Biochemist: What surface of the target does the binder cover?

Structural biologist: A patch of helices and loops on a bacterial thioredoxin-dependent peroxiredoxin, mixing small, hydrophobic and charged side chains. All the structures and effects on binding we discuss are computed, not measured.

Biochemist: The target sequence is MLKKGDAAPVFTAKASLAGNEFNFSLKKSLAKGPVVVYFYPSAYTGGCDAEAHSFAEMKDKFTAAGATIIGVSGDDIKRLNTFSADPDYCAGKFAVASDSEGKIAATYGLTINPSKLGMKDIRGIELNHGFIPRTTYVIGKNGKIIAVFSSETDHISPIEHVEKSLAIVKAL

The starting design, a 79-residue minibinder, is MPSFDEVADRIVRRLRRFARARGFSPRESRRLALRGYIALLRRQRARYGSFAAFESEEDFGLSDDEELRAFLDEVIRLR

The two are predicted to dock like this:
């Protein structure tokens, strides 16, 4: 797992904002300001839904601080198109990117957890992709990791990821 | 031991079942369950000063269905 002061691996990924697909570039986003990259296990699961809802609620505060939010999970882009637009979750406020092969997570040193047979999301749809551990990186304009926190190792809840990342970008 | 995300999923599904039992649609039940879970997380932060990863519903003090229904009732009242 990467740490504070490390160079953040740049990436491009298919992403969705308000149901609209685009190619996200971390490098281009960093040229505009700090970026909060939050990895999460899967769309339409309890903790991930709470996290997305909370980021959407705080979006204007992140924008006022000059920060971009990008969520990253193993979900395919079709699942993310629905999730990104859903008013209960991302609400069209920020983009989510697909890392269906786990390559982005691997470059950040994250270990992907395999899905279990028969596991279903809150809608009853089968989950069949790897789950990325909930981990947030706050990345500065210079491409360096300013902060990293993990639910598993730092024992923080999904909504704490939102609150802590906002506090960091506001203090920049 | 179950992960924090597994516990979160169980709590949300229990809240959703209670909402469904009260006649709410599938979509509204998911919405109410989510809001109930967020309210629970905020209560835990206020009580313990953090959202420390709790690995069971018992760690949230919500093994009793009556308490979980009370959280949902509050969310319904405020909608």
């Amino acid at each position: 797992m990467l740490k504070k002061g490390d160079a953040a691996p740049v990436f491009t990924a298919k992403a969705s904002l308000a149901g609209n697909e685009f190619n996200f570039s971390l490098k281009k986003s960093l040229a505009k300001g700090p970026v909060v990259v939050y990895f999460y296990p899967s769309a339409y699961t309890g903790g991930c839904d709470a996290e997305a809802h909370s980021f959407a609620e705080m979006k204007d505060k992140f924008t006022a601080a000059g920060a971009t939010i990008i969520g990253v999970s193993g979900d395919d882009i079709k699942r993310l198109n629905t999730f990104s637009a859903d008013p209960d979750y991302c609400a069209g406020k920020f983009a989510v990117a697909s890392d269906s092969e786990g390559k982005i997570a691997a470059t950040y040193g994250l270990t992907i957890n395999p899905s279990k047979l028969g596991m279903k999301d809150i809608r009853g749809i089968e989950l069949n992709h790897g789950f990325i551990p909930r981990t947030t990186y706050v990345i500065g304009k210079n491409g360096k990791i300013i902060a990293v926190f993990s639910s598993e190792t730092d024992h923080i809840s999904p909504i704490e990821h939102v609150e802590k990342s906002l506090a960091i970008v506001k203090a920049l | 031991m179950p992960s924090f995300d597994e516990v979160a999923d169980r709590i949300v599904r229990r809240l959703r079942r209670f909402a469904r039992a009260r006649g709410f649609s599938p979509r509204e039940s998911r919405r109410l369950a989510l809001r109930g879970y967020i309210a629970l997380l905020r209560r835990q932060r206020a009580r313990y000063g953090s959202f420390a990863a709790f690995e069971s519903e018992e760690d949230f003090g919500l093994s009793d269905d009556e308490e979980l229904r009370a959280f949902l009732d509050e969310v319904i009242r405020l909608r």

Each mutant is built on the template, the best binder so far, and compared with it. Could p.Asp5Tyr boost affinity?

Structural biologist: Asp5, in the binder's first helix, forms a salt bridge with target Arg134. Binding likely stays level, so the template stands. The tyrosine rests against target Thr45 and Phe131, perhaps making up for the lost charge pair.

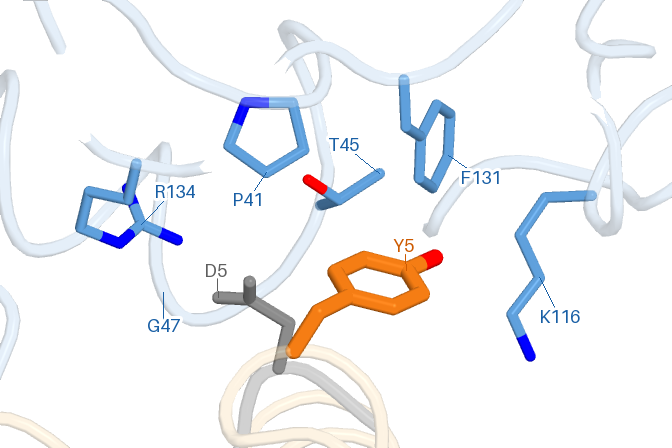
p.Asp5Tyr near target Thr45, Phe131 and Arg134, with the old side chain gray, the new one orange and target residues blue. Only one of the repeated predictions is pictured each time, with dashes for its possible hydrogen bonds; the text follows the consensus of the predictions, so the two can differ.

Biochemist: I only have budget for predicted improvements. Does p.Phe4Val with p.Arg27Lys, p.Ile38Thr and p.Ala52Gln qualify?

Structural biologist: Phe4 lies against target Ser157 and Pro158. In the second helix, Arg27 pairs with target Asp86 and Asp88, and Ile38 contacts target Ala50 and His53. Ala52, in a loop, grazes target His155. It doesn't qualify; predicted binding goes down. All four replacements touch the target only lightly. Lost packing and salt bridges may both contribute.

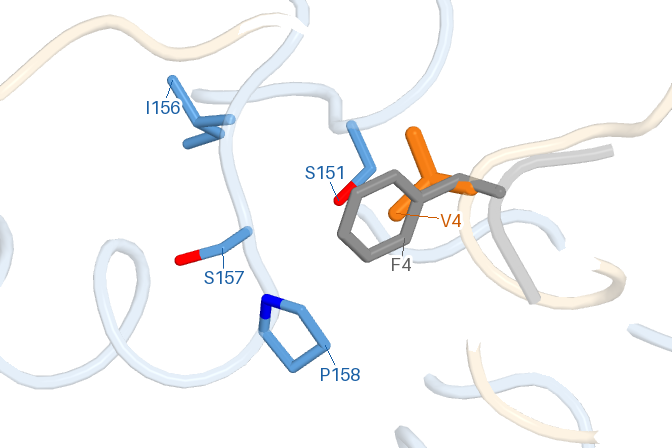
p.Phe4Val beside target Ser151, Ile156, Ser157 and Pro158.

Biochemist: Is the p.Ala52Ser mutant a stronger binder?

Structural biologist: Ala52 has only that glancing contact with target His155. The mutant is predicted to bind about as well, and isn't kept. Serine brushes the same histidine, so its hydroxyl apparently adds little.

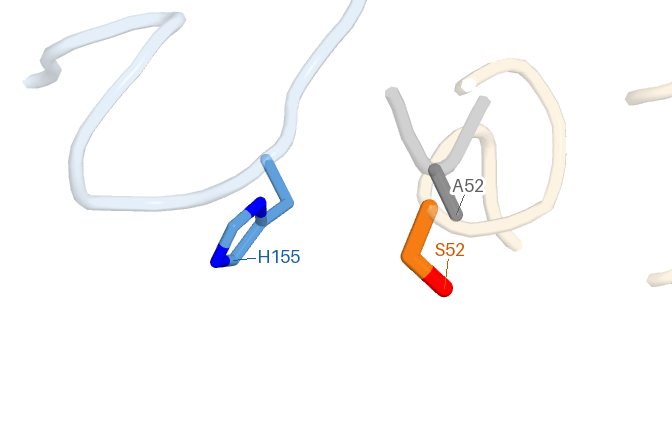
p.Ala52Ser beside target His155.

Biochemist: Your verdict on p.Glu6Gln, p.Tyr37Phe, p.Ile38Phe and p.Phe51Ile together: help, hindrance or neither?

Structural biologist: Glu6 pairs with target Lys116. Tyr37 and Ile38 meet target Ala50, with Ile38 also on His53, and the loop's Phe51 covers target Ser157, Ile159 and Glu160. A large predicted hindrance. No reliable pose emerges, so contacts can't explain it, though a ring at binder position 38 might crowd the target helix.

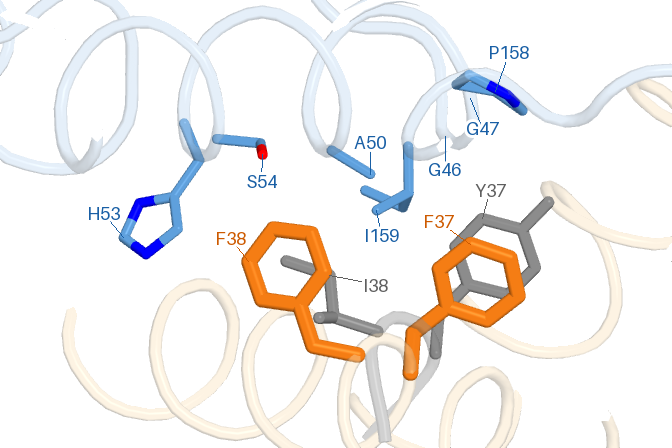
p.Ile38Phe and p.Tyr37Phe near target Gly46, Ala50, His53 and Ile159.

Biochemist: Does combining p.Phe4Val, p.Arg30Phe and p.Ala53Tyr make the binder stick better?

Structural biologist: Phe4 sits on target Ser157 and Pro158, Arg30 lies along target Ile122 and Arg123, and Ala53 has no lasting contact. The combination makes predicted binding much worse. The binder's placement is too uncertain to say which mutation matters.

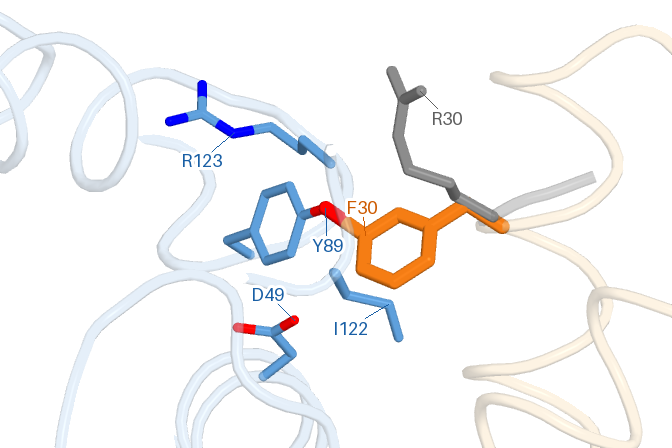
p.Arg30Phe among target Asp49, Tyr89, Ile122 and Arg123.

Biochemist: Could p.Arg13Asp with p.Arg27Asn and p.Ala53Ser boost affinity?

Structural biologist: Arg13 hydrogen-bonds to the backbone of target Lys120 and Asp121 and leans on Ile122. Arg27 pairs with target Asp86 and Asp88, while Ala53 has no firm partner. They likely reduce binding, and the template stays. There is no trustworthy pose, but aspartate cannot donate hydrogen bonds to backbone carbonyls as arginine does, which could contribute.

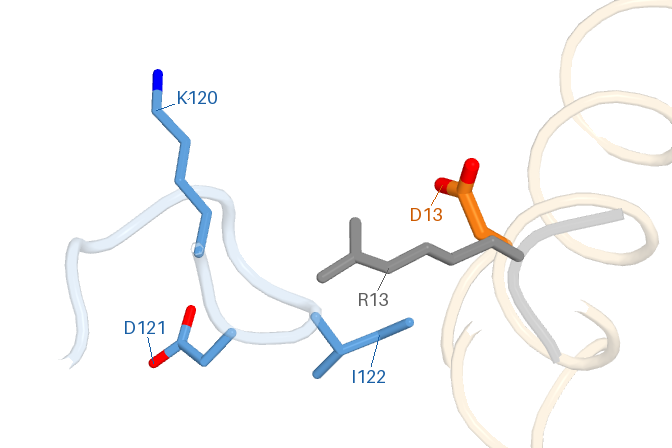
p.Arg13Asp beside target Lys120, Asp121 and Ile122.

Biochemist: Does p.Ala52Tyr qualify for my budget?

Structural biologist: Ala52 still just skims target His155. It qualifies; predicted binding goes up, and this becomes the template. Tyr52 makes a backbone-to-backbone hydrogen bond with target His155 and packs against Ile156, while binder Arg45 gains contact with target Glu160. The ring probably supplies a broad packing surface that alanine, serine and glutamine lack.

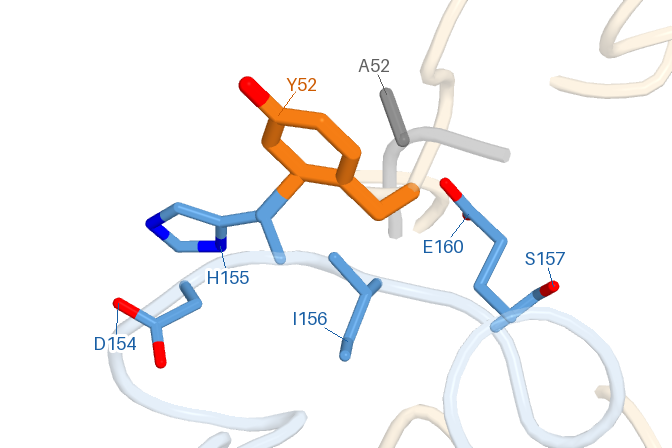
p.Ala52Tyr beside target His155, Ile156, Ser157 and Glu160.

Biochemist: Is the p.Leu41Ala mutant a stronger binder?

Structural biologist: Leu41, in the second helix, rests on target Ser157 and Ile159. The mutant is predicted to be weaker, so leucine stays. Alanine scarcely reaches Ile159, and although binder Phe4 gains contact with target Ile156, the lost hydrophobic packing seems to count for more.

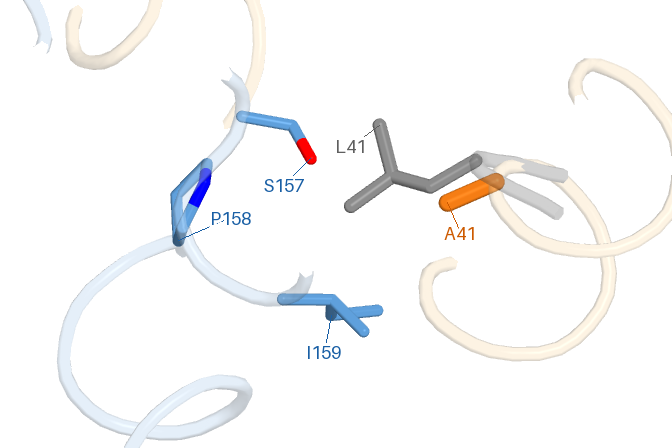
p.Leu41Ala beside target Ser157, Pro158 and Ile159.

Biochemist: Is p.Arg27Ile a help, a hindrance or neither?

Structural biologist: In this template Arg27 forms a salt bridge with target Asp88. Neither, by prediction, and it isn't kept. Isoleucine finds no stable contact, but binder Arg30 now pairs with target Asp86 and hydrogen-bonds to Tyr89. That neighboring arginine may compensate.

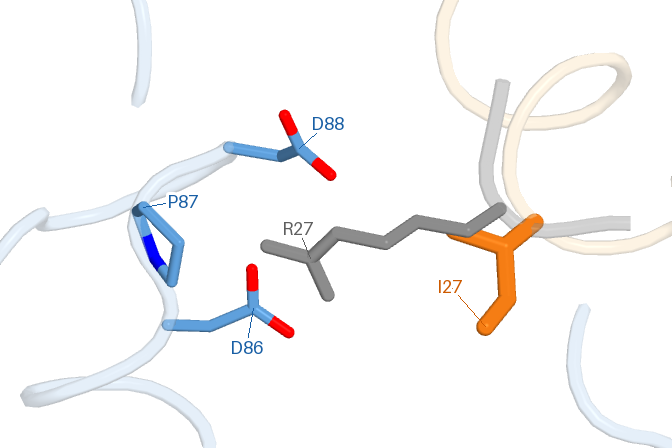
p.Arg27Ile near target Asp86, Pro87 and Asp88.

Biochemist: Does p.Ala8Leu make the binder stick better?

Structural biologist: Ala8, in the first helix, lightly touches target Gly46 and Gly47. The mutation makes predicted binding far worse, so alanine stays. Leucine makes no sustained contact, and binder Tyr37 settles on those glycines. Glycines allow a close approach, so extra bulk may disturb the fit, though the contacts don't account for so large a loss.

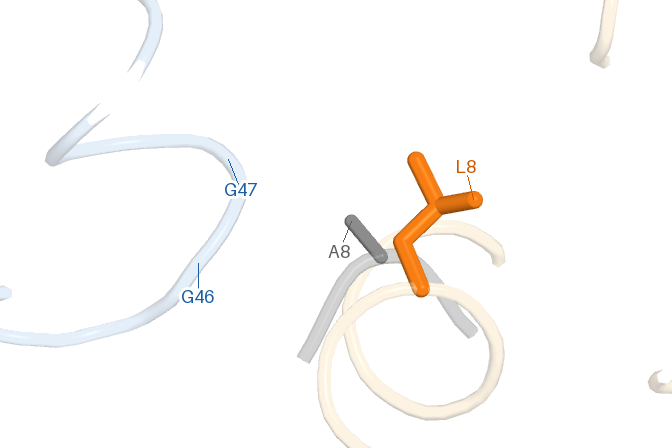
p.Ala8Leu beside target Gly46 and Gly47.

Biochemist: Could p.Phe4His boost affinity?

Structural biologist: Phe4 now only brushes target Ser151 and Ile156. Binding likely stays level, leaving the template unchanged. Histidine lies against target Glu152, apparently a fair exchange for those light contacts.

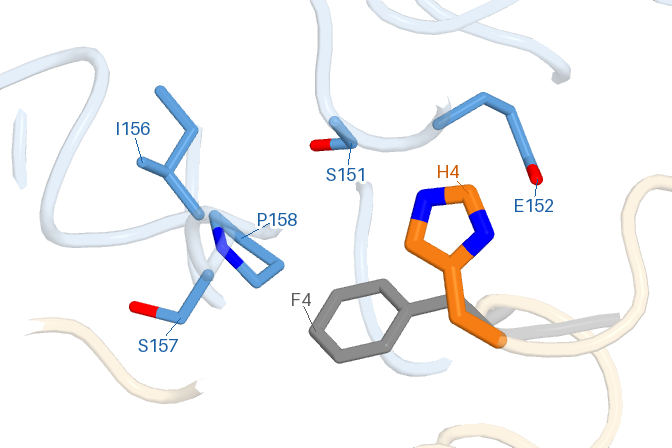
p.Phe4His near target Ser151, Glu152 and Ile156.

Biochemist: Does p.Asp9Asn with p.Arg35Phe and p.Ser63Ile qualify for my budget?

Structural biologist: Asp9 hydrogen-bonds to the backbone of target Gly46. Neither Arg35, in the second helix, nor the loop's Ser63 holds onto the target. It qualifies; predicted binding rises, and all three enter the template. Asn9 keeps the hydrogen bond, Phe35 packs against target His53, and Ile63 stays out of contact, while binder Arg13 loses its bond to target Asp121. The new aromatic contact or the neutral amide could help, but neither is isolated.

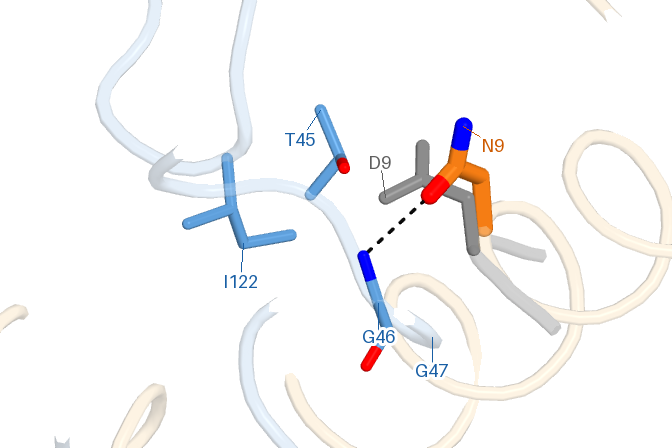
p.Asp9Asn beside target Thr45, Gly46, Gly47 and Ile122.

Biochemist: Is the mutant with p.Arg27Gln, p.Tyr37Lys, p.Leu41Met and p.Arg42Tyr a stronger binder?

Structural biologist: Arg27 pairs with target Asp86 and Asp88, and Arg42 with target Glu57. Tyr37 covers target Ala50, and Leu41 meets target Ile159. It is predicted to be far weaker, with no dependable pose. Putting lysine's charge against a nonpolar patch might be costly, but the salt bridges go too, so the cause is unresolved.

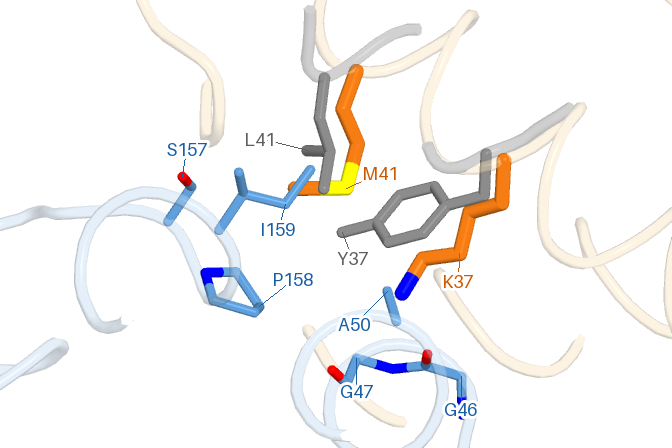
p.Leu41Met and p.Tyr37Lys near target Gly46, Ala50, Pro158 and Ile159.

Biochemist: Your verdict on p.Phe4Ile, p.Asn9Lys, p.Arg42Gln and p.Arg45Gln together?

Structural biologist: Phe4 here contacts target Ser151 and Glu152, and Asn9 bonds to the backbone of target Gly46. Arg42 pairs with target Glu57, while Arg45 pairs with target Glu163 and touches Glu160. A predicted hindrance, so the template holds. Ile4 nestles against target Ser151, His155, Ile156 and Pro158, but Lys9 only grazes target Thr45 and Met119, and neither glutamine keeps a salt bridge. The polar losses plausibly outweigh the packing.

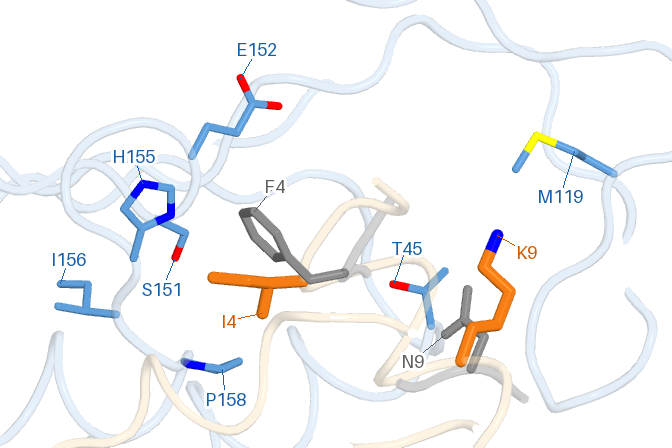
p.Phe4Ile and p.Asn9Lys near target Thr45, Met119, Ser151, Ile156 and Pro158.

Biochemist: Does p.Arg16Val make the binder stick better?

Structural biologist: Arg16, in the first helix, lies on target Ile122 and hydrogen-bonds to its backbone. Predicted binding stays roughly where it was, and the template is unchanged. Valine loses that contact. Binder Asn9 shifts from target Gly46 to Thr45, Met119 and the Lys120 backbone, a bond binder Arg13 gives up. The gains and losses seem to cancel.

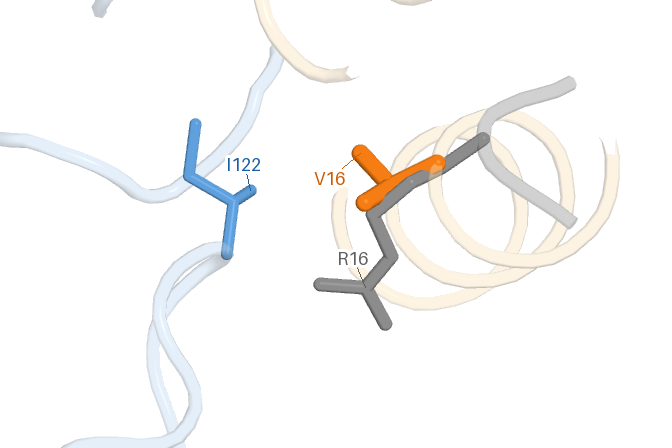
p.Arg16Val beside target Ile122.

Biochemist: Could p.Val12Ser with p.Arg16Val, p.Phe54Pro and p.Leu78Ala boost affinity?

Structural biologist: Val12 sits against target Gly46 and Ile122, and Arg16 holds that same isoleucine. Phe54 and Leu78, in the third and fourth helices, have no regular target contact. They likely boost binding, and all four join the template. Ser12 and Val16 touch the target only faintly, and Pro54 and Ala78 remain out of contact. Binder Glu6 gains packing on target Lys116 and Met119, and binder Asn9 trades target Gly46 for Thr45, while binder Arg42 loses its salt bridge. The first helix may seat better, but the contacts don't clearly explain the gain, and p.Arg16Val alone is neutral.

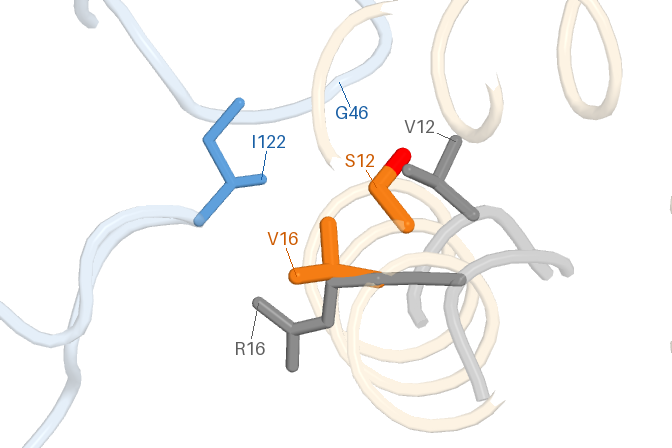
p.Val12Ser and p.Arg16Val beside target Gly46 and Ile122.

Biochemist: Does p.Phe51Pro with p.Ala53Ser and p.Gly61Arg qualify for my budget?

Structural biologist: Phe51 rests on target Ser157, while Ala53 and the third helix's Gly61 have no persistent contact. It qualifies; predicted binding goes up, and all three are carried forward. Pro51 stays on target Ser157, Ser53 skims target His155, and Arg61 finds no partner. Binder Ser50 gains a hydrogen bond to target Glu160, and binder Tyr52 reaches target Pro158. Proline may stiffen the loop in a useful shape, though no mutant separates the three.

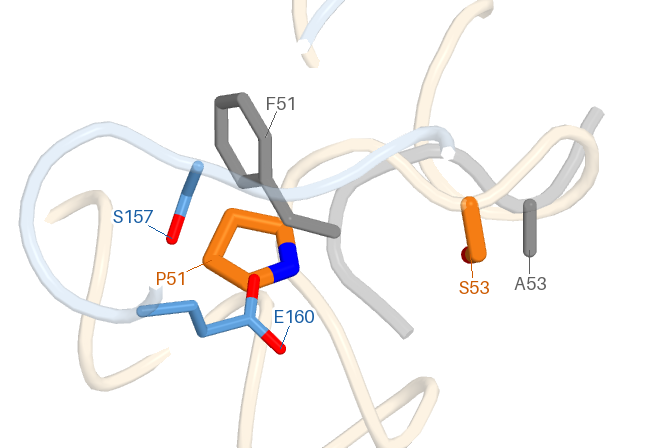
p.Phe51Pro and p.Ala53Ser near target Ser157 and Glu160.

Biochemist: Which design is best overall?

Structural biologist: That last template, which has a confidently modelled interface and is predicted to bind far better than the start. Its sequence is MPSFDEVANRISRRLVRFARARGFSPRESRRLALFGYIALLRRQRARYGSPYSPESEEDFRLIDDEELRAFLDEVIRAR

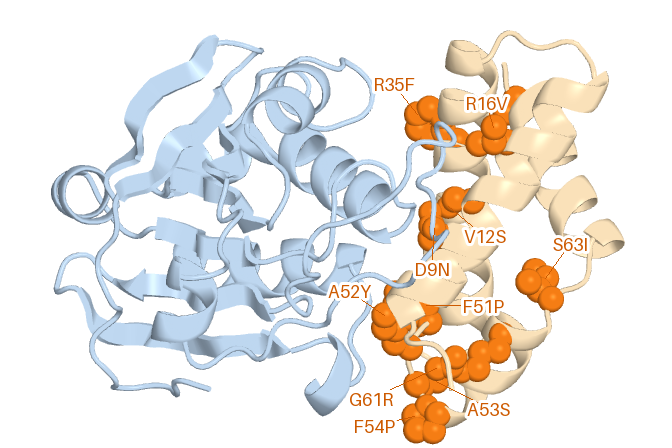
The final complex, with the target pale blue, the binder pale orange and side chains that differ from the start as orange spheres.

Biochemist: So what does this target want from a binder?

Structural biologist: The predictions favor a hydrophobic face on the second helix, with binder Leu34, Phe35, Tyr37, Ile38 and Leu41 covering target Ala50, His53, Tyr89 and Ile159. They also favor tyrosine at binder position 52, against the target stretch from His155 to Pro158. Single mutations support Tyr52, Leu41 and a small residue at binder position 8, facing the target's glycines.

Polar partners surround that core in the final model. Binder Asn9 and Arg13 hydrogen-bond to the target backbone, and binder Ser50 to target Glu160. Binder Asp5 and Glu6 pair with target Arg134 and Lys116, while binder Arg27, Arg31 and Arg45 pair with target Asp86, Asp88 and Glu163. Binder positions 4, 5, 16 and 27 each tolerate a substitution, so not every contact seems essential.

The predictions argue against adding bulk at binder position 8, trimming Leu41 to alanine and, less certainly, removing several polar contacts at once.